A nanobody against Kazachstania 4a-hydroxytetrahydrobiopterin dehydratase

Our target was 4a-hydroxytetrahydrobiopterin dehydratase from the yeast Kazachstania, with this sequence: MYNKSLRVNAVKVGLKEVKGLLVDNAPLSQWQIRNNDSNLVRECTFKTFEQTWGFLTQVSMRAHLWGHHPTVTTTYNKVRIELTTHDIANDSTDLSNCGAISDIDIKLAKQIEKYLELYKSEE

The starting binder was a nanobody of 119 residues: QVQLVESGGGLVQAGGSLRLSCGASGTISRFTLMGWYRQASGKQRELVASIFLDIFTKYADSVKGRFTISRDNAKNTVYLQMNSLKPEDTAVYYCKARDSRDDDIYDYWGQGTQVTVSS

Backbone model:
Amino acid sequence: MYNKSLRVNAVKVGLKEVKGLLVDNAPLSQWQIRNNDSNLVRECTFKTFEQTWGFLTQVSMRAHLWGHHPTVTTTYNKVRIELTTHDIANDSTDLSNCGAISDIDIKLAKQIEKYLELYKSEE
Amino acid sequence: QVQLVESGGGLVQAGGSLRLSCGASGTISRFTLMGWYRQASGKQRELVASIFLDIFTKYADSVKGRFTISRDNAKNTVYLQMNSLKPEDTAVYYCKARDSRDDDIYDYWGQGTQVTVSS
């Protein structure tokens, strides 16, 4: 079950401001914008399979607590996490049924970086 | 048209505390970045503190550990708690708010509130 109160109150964040979080020495410098500017993406590689699933367990539990679930792709010790928010207010140019990057995406991205600090990533 | 109104400034003795507030009015309902700048007489305006959404904060080195920025997103209001004030904190304090609409960035400034710290 999503925490709908966080989704309903999500605030779209403009692309220029999102890009400002991704520059060198910025909080999300290892994240990328993908999928027609709708997704915030993090790729990481872990030393072991055990570390990989330790990390994924932490991410999944936090995502569920906050009712905001990312797309997770994993193979062995490699992980890609994609964050986006669907059904937020859009202008007429959002005809693709794509989401947008919102404050809850950025909040979860920050938390994911905290979890990554617990592991030695090959990033 | 967005208007920012600061309050909470005044005269205080060194070591004292003040809490600044800045509320927004107008048609803009959501700001991404809010913050406080200050300008001492004869000096350039400098960043004191900023808060992005309610997620990331930045502080000038001169105020770290003494000042705390916070915001109330529902009210579009930003606060600055100033503790352990020093005479060098004397300045006009300006509220800043940023609206990011699509690819455009719009910055708004308040009129300023005077903070005077006496020794």

The site combined helices and loops of the target. K16, E17 and L21 lay in one helical stretch and D103, I106, K107 and K110 in another, while loops supplied residues such as V11, V13, G14 and P27. The nanobody met this surface with R30 and T32 from CDR1, with F52, L53, I55 and F56 from CDR2, and with R98, S100 and I105 from CDR3. Numbering is sequential along each chain and follows no antibody scheme.

Every structure and binding effect here was predicted by computer, and none was measured at the bench. Each variant was made from, and compared with, the current lead, meaning the best design up to that point.

We begin with I55Q/R98H, where the takeaway was that predicted binding deteriorated sharply. In the starting binder, I55 rested against target I106, K107 and K110, with a backbone hydrogen bond to K110, and R98 lay against target E17. Glutamine made a hydrophobic position polar, and histidine gave up arginine's reach and most of its charge. The variant could not be placed reliably on the target, and either replacement could have been responsible.

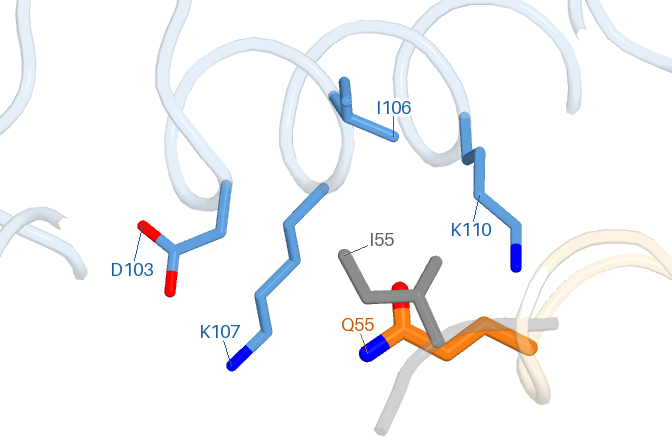
Binder I55Q beside target D103, I106, K107 and K110, with the old side chain gray, the new one orange and the target's residues blue. Each close-up shows one of several predicted models, with close polar atoms joined by dashes; the text counts only contacts that most of the models share.

I55D/D102E made predicted binding much weaker. Binder D102, in CDR3, had no consistent contact to lose, so suspicion fell on position 55, where aspartate would bring a charge up against target I106. That remained an inference, since the replacements came together and yielded no trustworthy complex.

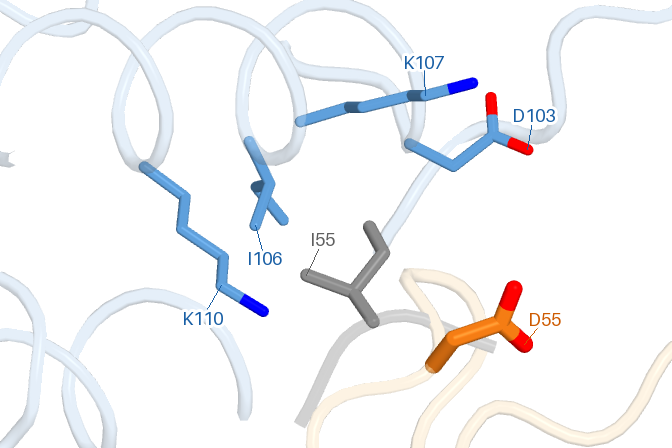
Binder I55D, laid onto the earlier design's pose, with target D103, I106, K107 and K110.

Within the binder, I105T left predicted affinity about where it was, and the starting design remained the current lead. Isoleucine had leaned on target K16, whereas the smaller, more polar threonine found no lasting partner. That contact apparently contributed little.

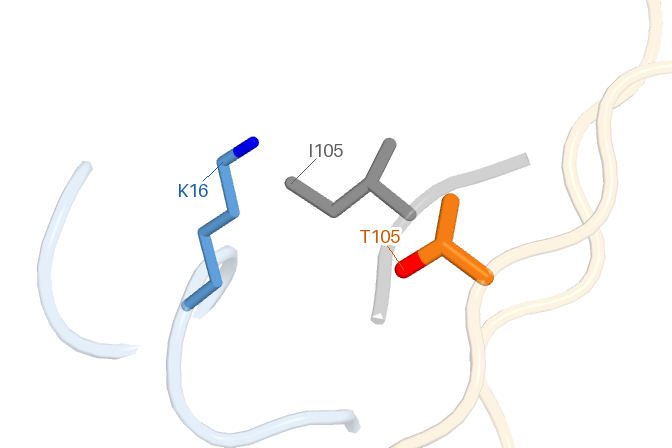
Binder I105T next to target K16.

For binding to the target, I55L/R98I was predicted to be highly detrimental. Leucine preserved the hydrophobic character facing target I106, but isoleucine at binder position 98 removed the positive charge beside target E17. The second was the more drastic chemical change, although with no dependable structure the two effects could not be separated.

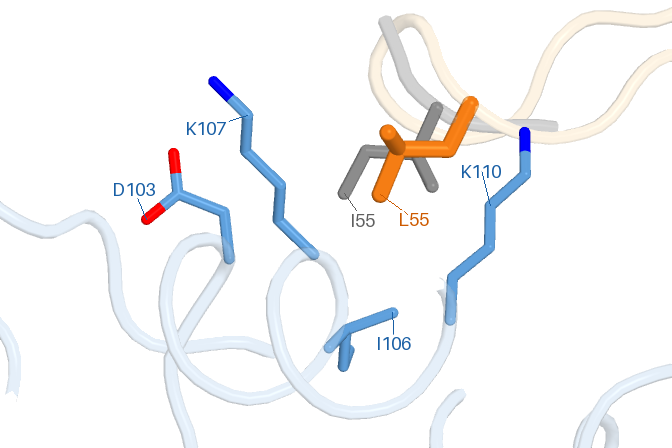
Binder I55L among target D103, I106, K107 and K110.

The binder bearing R98W was predicted to engage the target far less tightly than the current lead. Here the replacement at 98 stood alone, and it was enough to leave the binding mode uncertain. A rigid, uncharged indole was presumably a poor substitute for a flexible cation beside the carboxylate of target E17.

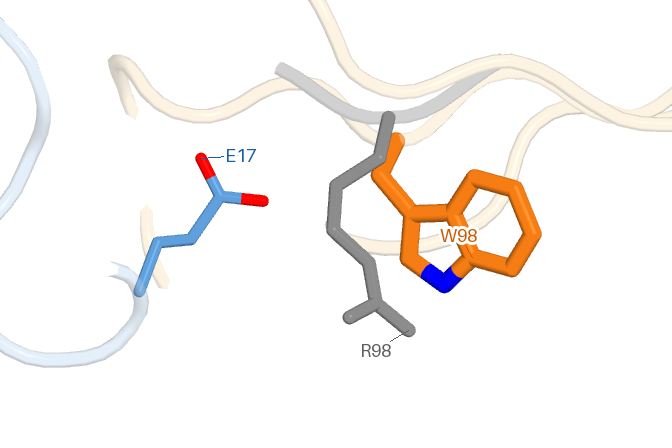
Binder R98W, superimposed on the earlier design's pose, with target E17.

The takeaway for F52Y was a steep decline in predicted binding. Binder F52 had sat against target E17 and L21, and with tyrosine no convincing arrangement emerged. Notice that the only difference was a hydroxyl group. The ring may have occupied a snug space with neither room nor a hydrogen-bond partner for it.

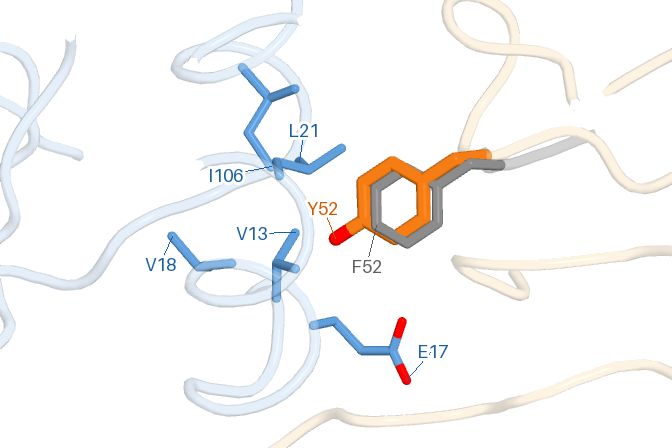
Binder F52Y with target V13, E17, V18, L21 and I106.

F52Y/F56L made computed binding far weaker. Binder F56 had spanned target L21, P27, I106 and K110, a broad surface for leucine to cover. But the new contacts were uncertain, and F52Y had caused a large loss alone, so this variant said little about position 56.

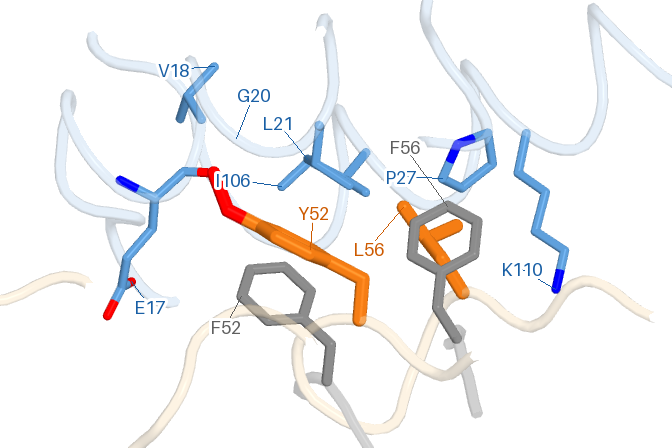
Binder F52Y and F56L with target E17, V18, G20, L21, P27, I106 and K110.

The F56R/R98G change greatly decreased the binder's predicted affinity. It put a charged group where an aromatic ring had met target L21, P27 and I106, and it removed the arginine beside target E17. Either could plausibly have hurt, and the modelled complex was too uncertain to tell us more.

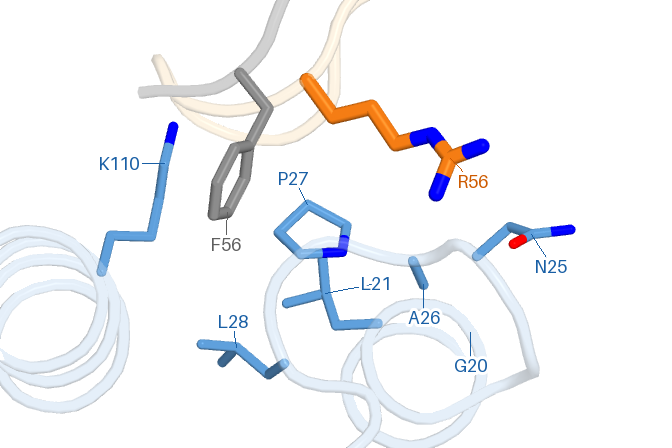
Binder F56R with target G20, L21, N25, A26, P27, L28 and K110.

For predicted binding, I105V was essentially neutral. The shorter valine only grazed target K16. Elsewhere, binder R101 gained a contact with target V11, while binder T32 lost its hydrogen bond to target E17. Position 105 again looked tolerant, and the starting design was still the current lead.

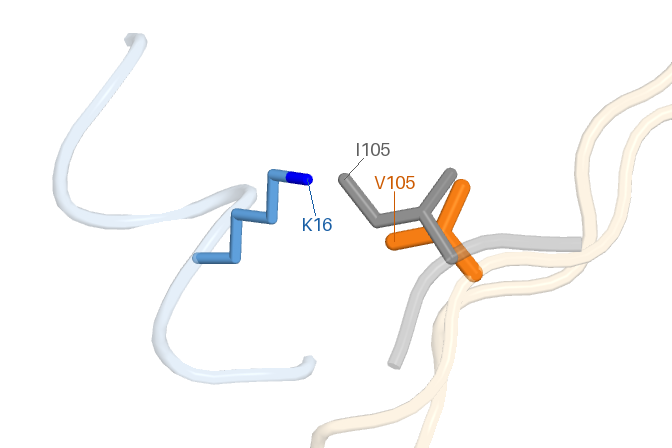
Binder I105V next to target K16.

The binder bearing S100G was predicted to hold the target more tightly, and it became the current lead. Serine had rested against target E17, whereas glycine formed a hydrogen bond with target G14, backbone to backbone. Binder R101 also settled against target V11. With no side chain and greater backbone freedom, glycine probably let CDR3 approach the target's loop more closely.

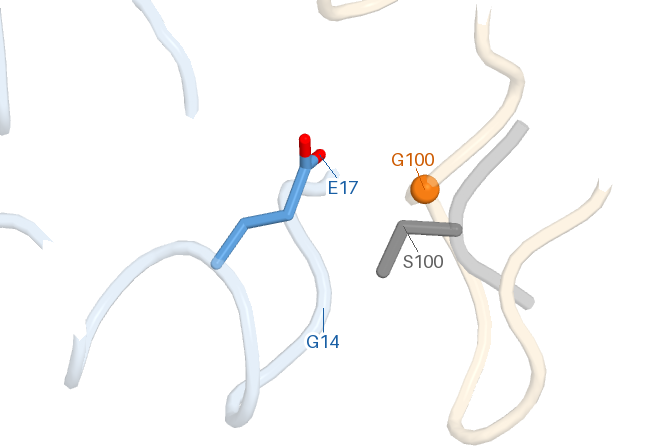
Binder S100G with target G14 and E17.

For L53F/G100K, the takeaway was that predicted binding deteriorated badly, and neither replacement was kept. In the current lead, L53 touched target D103 and G100 bonded to target G14, but the variant had no well-defined placement. A long lysine could have obstructed the close backbone approach, though this pair alone could not show what the phenylalanine did.

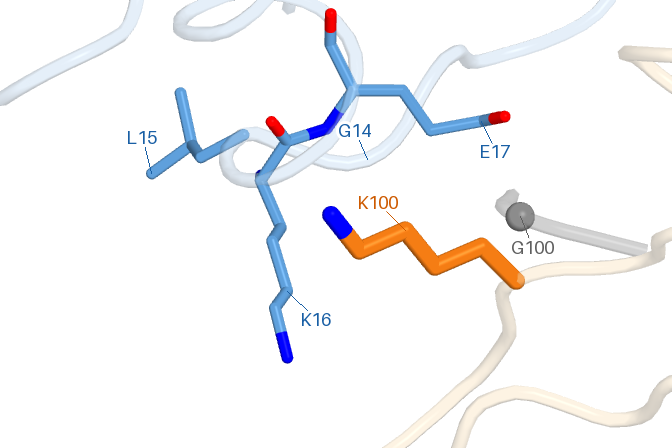
Binder G100K, laid onto the earlier design's pose, with target G14, L15, K16 and E17.

D102T made predicted binding stronger and joined S100G in the current lead. Both aspartate and threonine merely brushed target G14, so direct contact did not explain the gain. The differences lay elsewhere: the binder's own D103 now rested on target L15 and hydrogen-bonded to its backbone, and binder L53 reached target V13. Removing one of three consecutive aspartates may have helped CDR3 adopt a better-fitting shape.

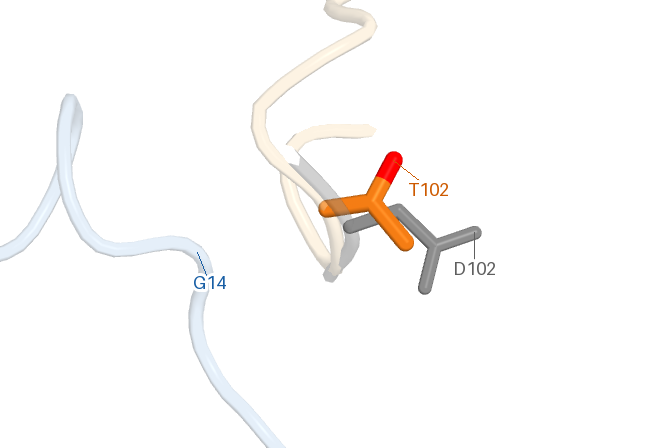
Binder D102T near target G14.

Within the binder, F52R decreased predicted affinity by a wide margin. Arginine scarcely met target E17 and L21, where the ring had been well seated. Binder L53 shifted from target D103 to I106, and binder D103 stopped resting on target L15. Taken with the tyrosine result, this suggested a need for a wholly nonpolar side chain at 52, even with a glutamate nearby.

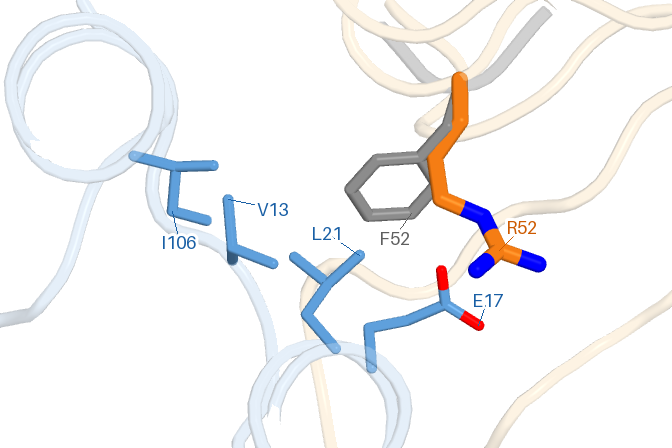
Binder F52R with target V13, E17, L21 and I106.

For binding, F56L/R101Q was computed to be strongly detrimental. Binder F56 had covered target L21, P27, L28, I106 and K110, and leucine retained only P27 and K110. Glutamine at 101 stayed against target V11 but lacked the backbone hydrogen bond that R101 had by then formed with target G14. Binder D103 also lost contacts with target L15 and K16. New contacts from binder T32 to target E17 and from binder I55 to target D103 evidently did not compensate. Both CDR2 and CDR3 suffered, so neither replacement could take sole blame.

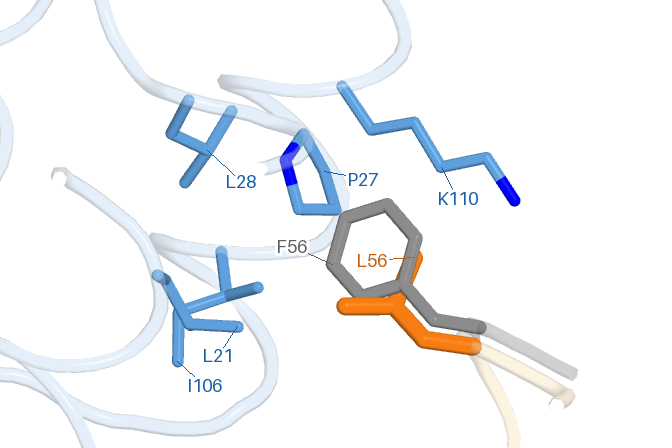
Binder F56L with target L21, P27, L28, I106 and K110.

The binder bearing I55L was expected to engage the target about as tightly as the current lead, which kept its isoleucine. Leucine preserved the contacts with target I106, K107 and K110, including the backbone hydrogen bond, and binder L53 picked up target I106. Think back to I55L/R98I: this result pointed toward R98I as the cause of that loss, although the surrounding design had since changed.

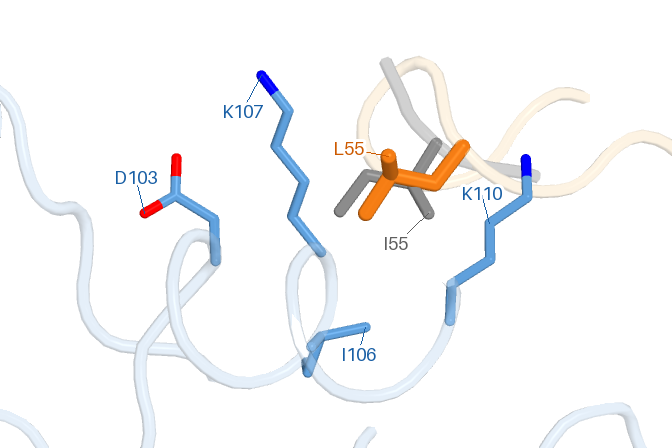
Binder I55L beside target D103, I106, K107 and K110.

The takeaway for I28S/L53F was that predicted binding improved, and both replacements entered the current lead. Binder position 28, in CDR1, had no persistent target contact before or after. At 53, phenylalanine kept leucine's contacts with target V13 and D103 and extended to V11. Around it, binder F52 gained target I106, binder I55 gained target D103, and binder D54 formed a salt bridge with target K107. The larger ring may have seated CDR2 more fully, but neither replacement was tested alone. The result also made lysine the likelier culprit in L53F/G100K.

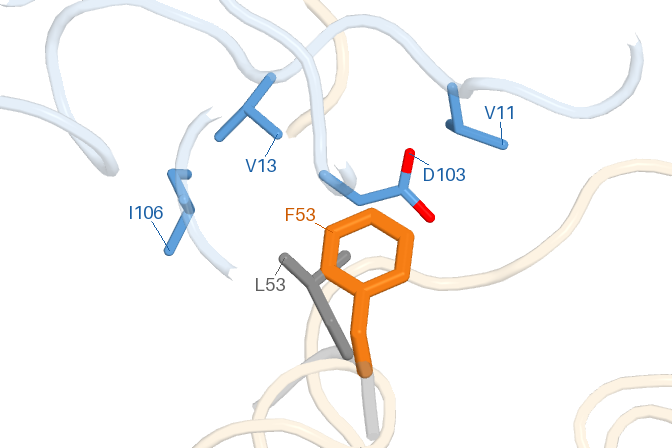
Binder L53F with target V11, V13, D103 and I106.

R98K/I105N made predicted binding much weaker and was not carried forward. By this stage binder R98 formed a salt bridge with target E17, and lysine kept that bridge. Asparagine at 105 only skimmed target K16, and the bridge from binder D54 to target K107 disappeared. Since loosening the K16 contact had been tolerated before, the contacts did not fully explain so large a loss. Arginine's particular geometry may have mattered, or asparagine may have disturbed the loop.

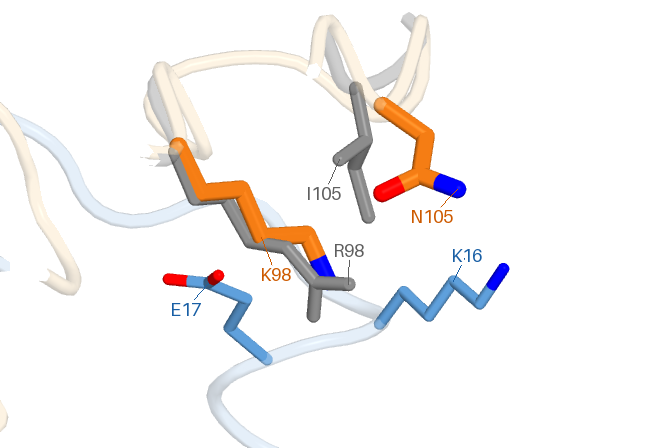
Binder R98K and I105N with target K16 and E17.

The best design overall therefore carried I28S/L53F/S100G/D102T. It was predicted to bind far better than the starting nanobody, through a confidently modelled interface.

Its sequence was: QVQLVESGGGLVQAGGSLRLSCGASGTSSRFTLMGWYRQASGKQRELVASIFFDIFTKYADSVKGRFTISRDNAKNTVYLQMNSLKPEDTAVYYCKARDGRTDDIYDYWGQGTQVTVSS

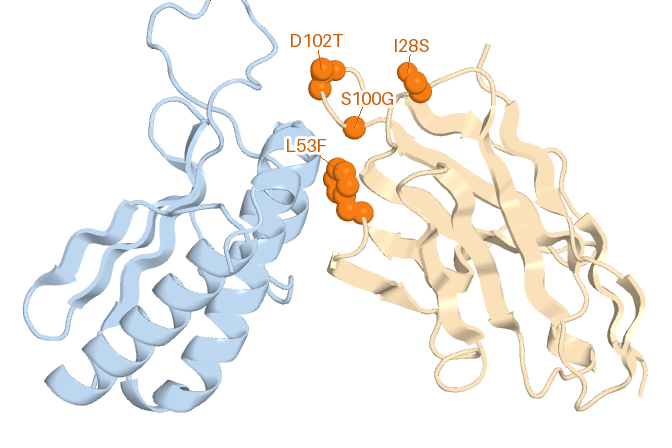
The whole final complex, with the target pale blue, the binder pale orange and the side chains that differ from the start as orange spheres.

So what did this target want from a binder? In CDR2, the predictions favored a hydrophobic cluster: phenylalanine at 52 against target V13, E17, L21 and I106, isoleucine or leucine at 55 against target I106, K107 and K110, and phenylalanine at 56 across target L21, P27 and L28. The evidence for 56 came only from paired replacements, and phenylalanine at 53 was favored in the company of S28. Polar contacts accompanied that cluster, with binder D54 bridging to target K107, and binder R30 and T32 hydrogen-bonding to the target's N9 backbone and E17, respectively.

In CDR3, the predictions favored arginine at 98 opposite target E17, glycine at 100 and threonine at 102, in a loop that hydrogen-bonded to the target's backbone from G14 to K16. Binder position 105 tolerated threonine or valine. The clearest things to avoid were tyrosine or arginine at 52 and tryptophan at 98. Paired replacements also cautioned against any other departure from R98, polar or charged residues at 55, leucine or arginine at 56, and a long side chain at 100.